# Shaping a nanobody against a DUF2249 protein

A single phenylalanine supplies the only aromatic side chain in our site on a DUF2249 domain-containing protein from Natrinema. The rest of this mostly helical surface mixes prolines and aliphatic residues with polar and charged ones.

The target: MQSPASIVDRTDAPDDRQTETIDVRSAGPPEPLQRTLETLVDLPDETVLVQRNDRVPQFLFPKLDDRGYSYETVERDDDVVTVIWRV

The starting nanobody: QVQLQESGGGLVQAGGSLRLSCTTSGFTNDDYVLSWFRQAPGEEREFVGAILVSSGTTDYADSVKGRFTISRDNAKNTFYLQMNSLKTEDTAVYYCAAIDLRPLGFLREYDYWGQGTQVTVSS

The two are predicted to dock like this:
């Protein structure tokens, strides 16, 4: 299992920041969206959030755009990872 | 203020099709997610599918993907769940529900729910 920091290296996210990971694969809609946004409210601006999901979180992207986040999704064999950060 | 009402449920033979409607009122913009859920007797409520209303992007549970489609009417006050290739395991009460996404910076624990409409698929 790759560490959150090594997944970050596969994106344009800053690679010198702390990371926090949430796993929403077991949650039913709309909980993945709600949990991710709630986590971001409390997240320090310098911390990169790594979200693990079982699918591309298409509903999340407009909300991230509205809030000024950068993000990138990496599809893997067993999950879909979205890395979320602020510049 | 926000109200949701389902209609269009009924009895249908396996392999058949049925279209459910969810009539909406009280929304002032398209910044919400409209979802369909179903619940069979003695079972937990199960996600069926959802539409991010502002973009039209849809997502579906694996059990219905390829068979069910969510759409919205041109007047923008009714959402449809088109159910094709129905199976007996699709028998349930179907609910539409909505989450208002304006202005999200707070976790919202409220949902709007319809009353439900029964779908029965006979063999």

Every effect on binding below is a judgement computed from a predicted structure, so neither structures nor outcomes are measured. Numbering runs sequentially along each chain, with no antibody scheme. Each candidate swaps residues in the working design, the best binder so far.

1. Would p.Leu52Val/p.Leu101Tyr be a gain or a loss for binding? A predicted loss. The swaps shorten a CDR2 side chain and put an aromatic ring in CDR3. Neither the starting nanobody nor this candidate can be placed reliably on the target, so contacts cannot explain the result.

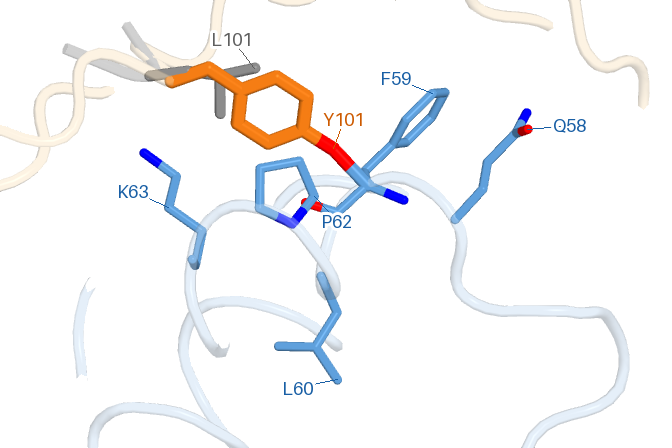
The p.Leu101Tyr swap near target Gln58, Phe59, Pro62 and Lys63 (blue), with the old side chain gray, the new one orange and the old binder overlaid on the new pose. In every panel, a dashed line is a polar contact in that particular model; the text goes by what most predictions agree on, which may be fewer bonds.

2. Does p.Arg108Tyr favour or disfavour binding? It is predicted to do neither. This CDR3 position trades a positive charge for an aromatic ring, but the binding arrangement remains uncertain, and the starting sequence stays.

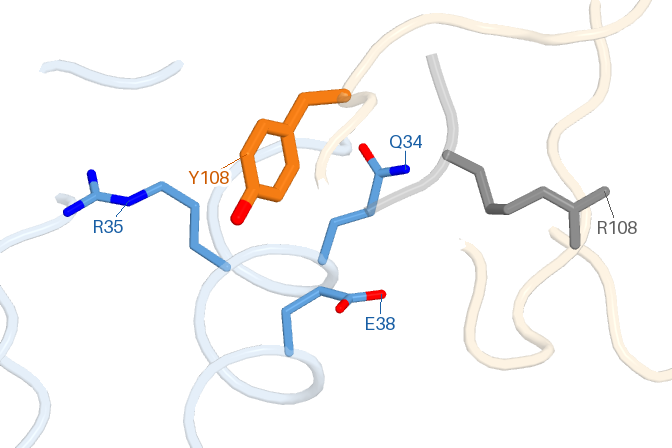
The p.Arg108Tyr swap near target Gln34, Arg35 and Glu38, with the old binder overlaid on the new pose.

3. Is p.Gly105Ser at least as good as the working design? Yes, it roughly matches it in predicted binding, but a tie is not carried forward. Serine generally restricts a backbone more than glycine does, yet this CDR3 swap yields no dependable pose.

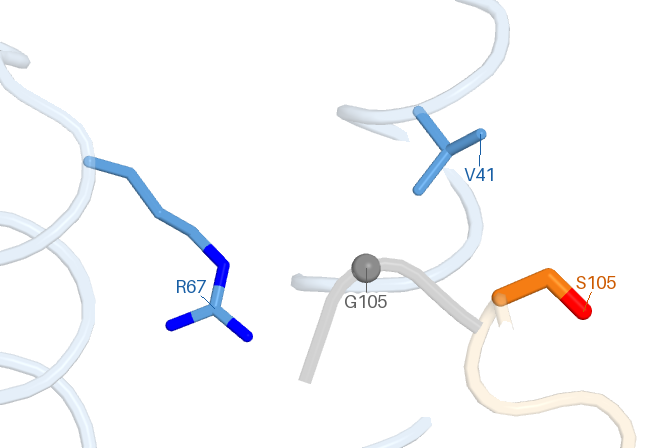
The p.Gly105Ser swap with target Val41 and Arg67.

4. Is p.Asp59Asn a gain or a loss? A computed loss. Asparagine keeps the shape of this CDR2 side chain while removing its negative charge. The charge may therefore matter, though neither version has a trustworthy pose to show why.

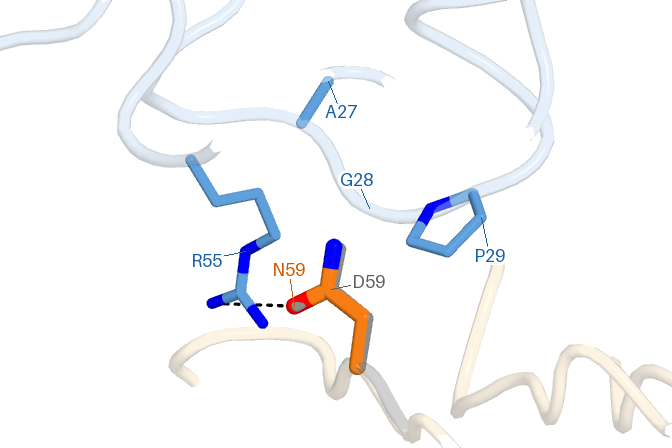
The p.Asp59Asn swap near target Pro29 and Arg55, with the old binder overlaid on the new pose.

5. Is binding favoured or disfavoured by p.Leu104Asp/p.Gly105Gln? Neither, by prediction. This stretch of CDR3, previously without a reliable placement, becomes more polar, but neither new residue keeps a consistent hold on the target. Both swaps are left behind.

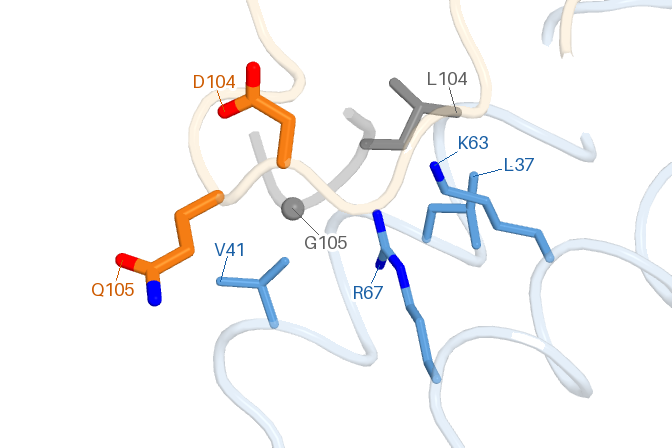
The p.Leu104Asp/p.Gly105Gln swaps with target Leu37, Val41, Lys63 and Arg67.

6. Does p.Val33Leu clear the bar set by the working design? Yes, and it surpasses it in predicted binding. A credible pose now emerges, with Leu33 of CDR1 resting against target Pro30 and Phe59. Leucine reaches farther than valine, which plausibly lets it meet these nonpolar rings. The swap joins the working design.

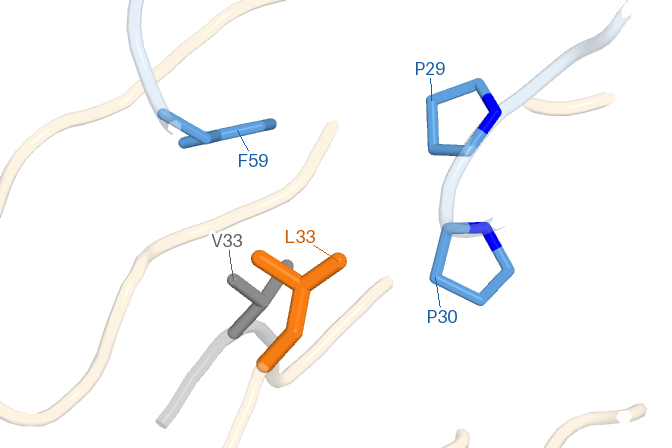
The p.Val33Leu swap with target Pro29, Pro30 and Phe59.

7. Would p.Ala50Met/p.Leu101Lys bring a gain or a loss? A large predicted loss. Beforehand, Ala50 of CDR2 sits against target Phe59, and Leu101 of CDR3 against the target's Leu33. Afterwards the binder has no reliable placement. Methionine may crowd the phenylalanine, and lysine may bring charge to a greasy contact, but the pair leaves the blame undivided.

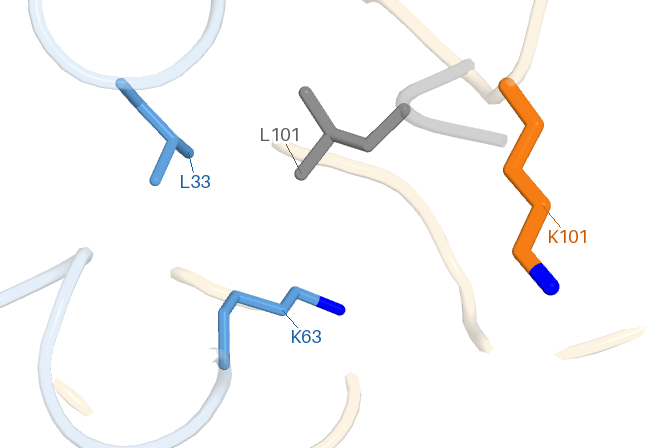
The p.Leu101Lys swap near target Leu33 and Lys63, with the candidate overlaid on the earlier pose.

8. Does p.Ile99Val work for or against binding? For it, according to the prediction. Both side chains at this CDR3 position touch target Pro30, so the differences lie elsewhere. Binder Pro103 now meets target Glu38, whose backbone hydrogen bond partner switches from binder Phe106 to Leu104, while binder Tyr110 leaves target Pro29. Trimming a carbon may let the loop settle differently. Val99 is kept.

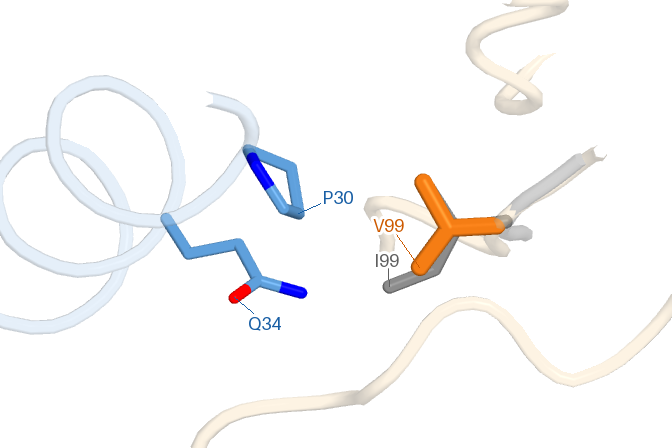
The p.Ile99Val swap with target Pro30 and Gln34.

9. Can p.Ala50Ile at least equal the working design? No, its predicted binding falls far short. The alanine's contact with target Phe59 gives way to an uncertain pose. This time the CDR2 position changes alone, and the result, like the earlier one involving methionine, suggests there is room only for a small side chain.

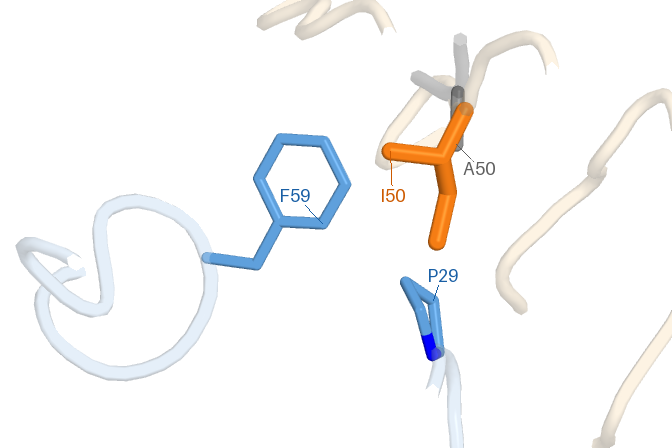
The p.Ala50Ile swap with target Pro29 and Phe59.

10. Does binding gain or lose from p.Leu101Asp/p.Phe106Ser? It is predicted to lose. In CDR3, residue 101 exchanges its contact with target Leu33 for a salt bridge to target Lys63, while binder Asp31 loses its own bridge to that lysine. Residue 106 goes from grazing target Glu38 to making a backbone hydrogen bond with it, as binder Pro103 and Leu104 let go of it. The new polar links seem merely to replace old ones, and added packing by binder Leu52, Thr57 and Tyr110 does not rescue the pair.

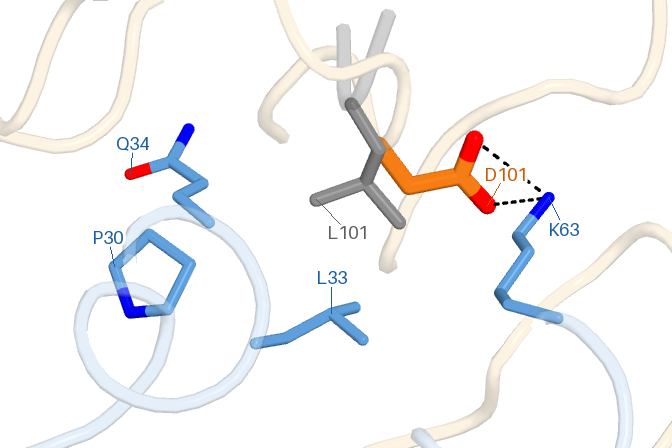
The p.Leu101Asp swap with target Pro30, Leu33, Gln34 and Lys63.

11. Does p.Leu107Glu favour or disfavour binding? The prediction says neither. Leu107 in CDR3 lies against target Glu31, Gln34 and Arg35, whereas glutamate only brushes target Glu38. Binder Leu52 and Pro103 also shed contacts. The tie is hard to explain from these losses, but hints that the leucine is dispensable. The working design is unchanged.

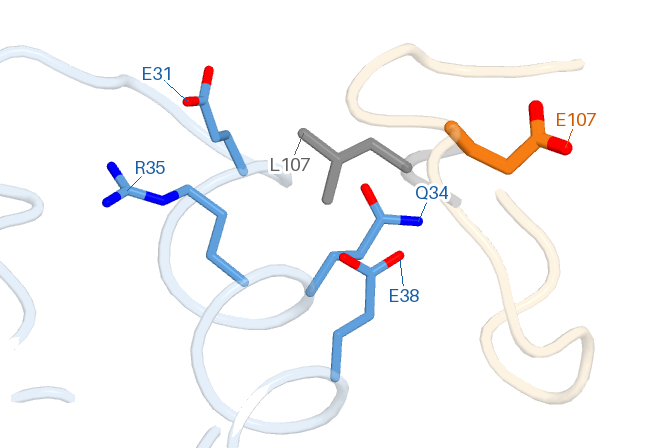
The p.Leu107Glu swap with target Glu31, Gln34, Arg35 and Glu38.

12. Does p.Leu104Val measure up to the working design? No, its modelled binding falls short. Valine touches target Val41, but the leucine's backbone hydrogen bond to target Glu38 is gone, and neighbouring Pro103 in CDR3 loses both those partners. CDR2 contacts shift too. Branching next to the backbone may suit this loop poorly.

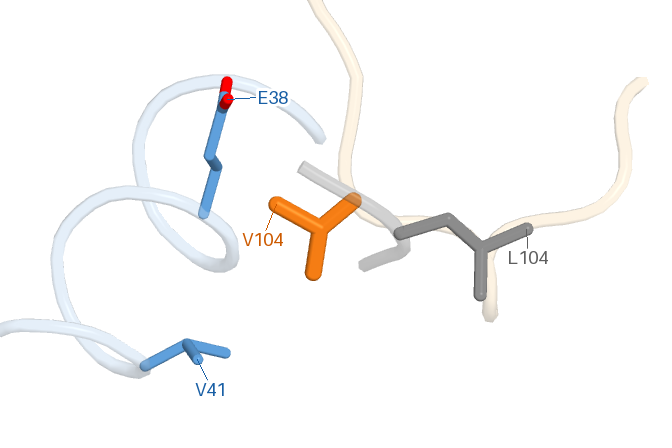
The p.Leu104Val swap with target Glu38 and Val41.

13. Would p.Leu107Ser/p.Arg108Tyr be a gain or a loss? A predicted gain. In CDR3, Ser107 gives up the leucine's contacts with target Glu31, Gln34 and Arg35, and Tyr108 takes them over. It retains the arginine's backbone hydrogen bond to target Gln34 and adds packing and a hydrogen bond with target Glu38. Binder Thr57, Leu104 and Phe106 gain packing, though Pro103 loses contacts and Leu104 its hydrogen bond. Tyrosine plausibly suits this helix by laying a ring across long polar side chains. It made no clear difference alone in the starting design, so the benefit may depend on Ser107 or the earlier swaps. Both changes are kept.

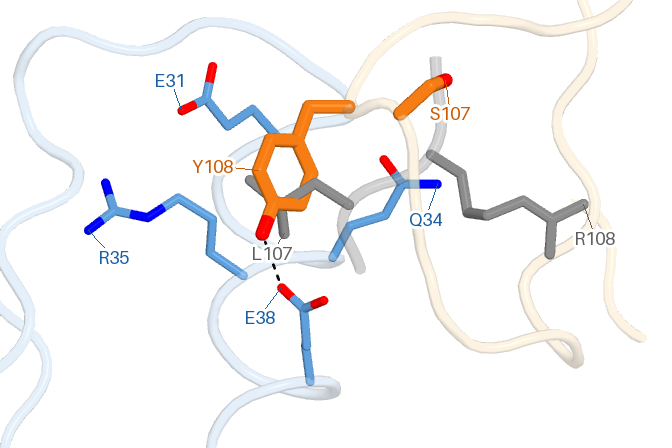
The p.Leu107Ser/p.Arg108Tyr swaps near target Glu31, Gln34, Arg35 and Glu38, with the old binder overlaid on the new pose.

14. Is p.Thr57Gln favourable or unfavourable for binding? Unfavourable, as computed. Thr57 of CDR2 nestles against target Gln58 and Phe59, while glutamine touches target Phe59 and Pro62. Binder Ser55 loses that proline, and binder Asp59 loses target Gln58. The longer side chain may be displacing its neighbours.

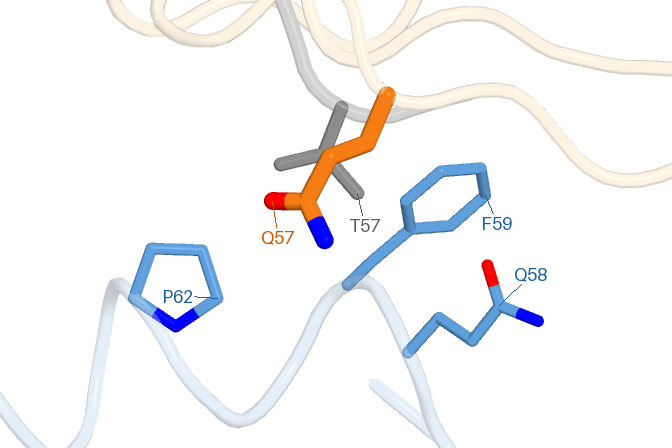
The p.Thr57Gln swap with target Gln58, Phe59 and Pro62.

15. Does p.Thr57Ser/p.Glu109Asp reach the standard of the working design? No, it is predicted to bind less well. Ser57 loses target Gln58 and only skims target Phe59. In CDR3, Asp109 makes a backbone hydrogen bond to target Gln34, where glutamate had only glancing contact with target Pro30 and Gln34. Losing threonine's methyl group may outweigh that bond, although neither swap is tested alone.

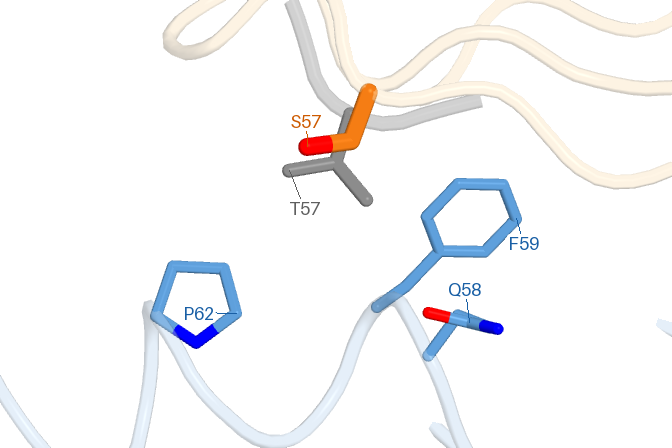
The p.Thr57Ser swap with target Gln58, Phe59 and Pro62.

16. Is p.Tyr110Leu a gain or a loss for binding? A large predicted loss. Tyr110 of CDR3 lies against target Pro29 and Pro30, while leucine finds no lasting contact. Binder Leu104 and Tyr108 also lose packing on target Val41 and Glu38 respectively, though binder Leu33 and Leu52 gain some elsewhere. Aromatic rings stack well on prolines, and leucine probably cannot replace that flat face.

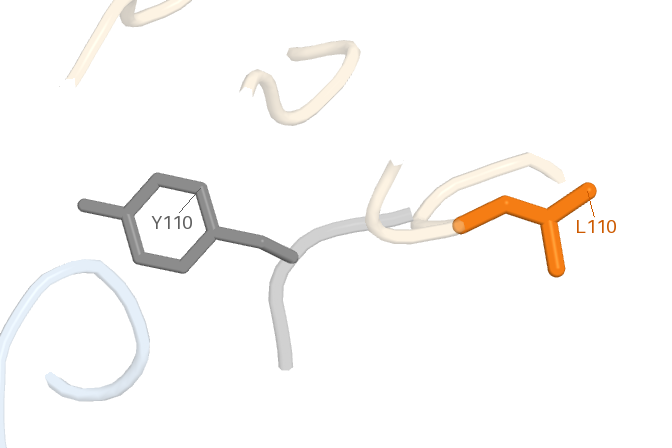
The p.Tyr110Leu swap, with the old binder overlaid on the new pose and no target residue near enough to draw.

The best design is candidate 13, carrying p.Val33Leu/p.Ile99Val/p.Leu107Ser/p.Arg108Tyr. Its interface is confidently modelled, and its predicted binding is far better than that of the starting nanobody.

Its sequence: QVQLQESGGGLVQAGGSLRLSCTTSGFTNDDYLLSWFRQAPGEEREFVGAILVSSGTTDYADSVKGRFTISRDNAKNTFYLQMNSLKTEDTAVYYCAAVDLRPLGFSYEYDYWGQGTQVTVSS

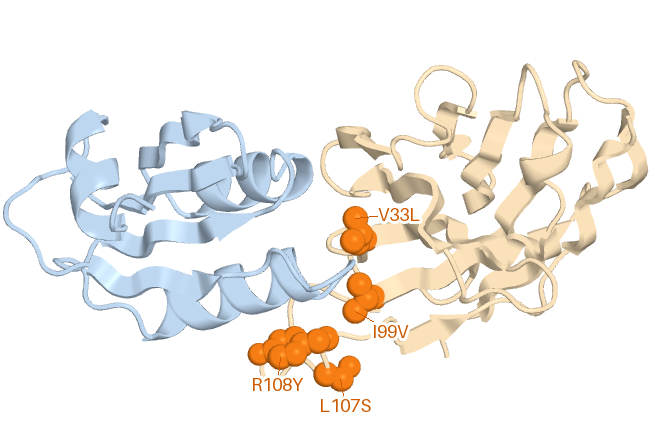
The final complex, with the target pale blue, the binder pale orange and side chains that differ from the start as orange spheres.

So what does this target want? Around its Phe59, the predictions favour a close fit of modest side chains: leucine at binder position 33, alanine at 50 and threonine at 57. At target Pro29 and Pro30, they favour the binder's aromatic Tyr110 and compact Val99, with framework Phe47 also touching Pro29. Along the target helix from Glu31 to Val41, the preferred design uses Tyr108, paired with Ser107, for packing and hydrogen bonds, alongside nonpolar Leu101, Leu104 and Phe106. Modelled salt bridges join binder Asp31 to target Lys63 and binder Asp59 to target Arg55.

In the binder, the predictions argue against bulk at 50, glutamine at 57, neutralising Asp59, valine at 104 and removing the ring at 110. Charge at 101 and serine at 57 also look unpromising, though they appear only in paired swaps. Among single swaps, the steepest predicted losses come at Ala50 and Tyr110, making these the first residues to preserve.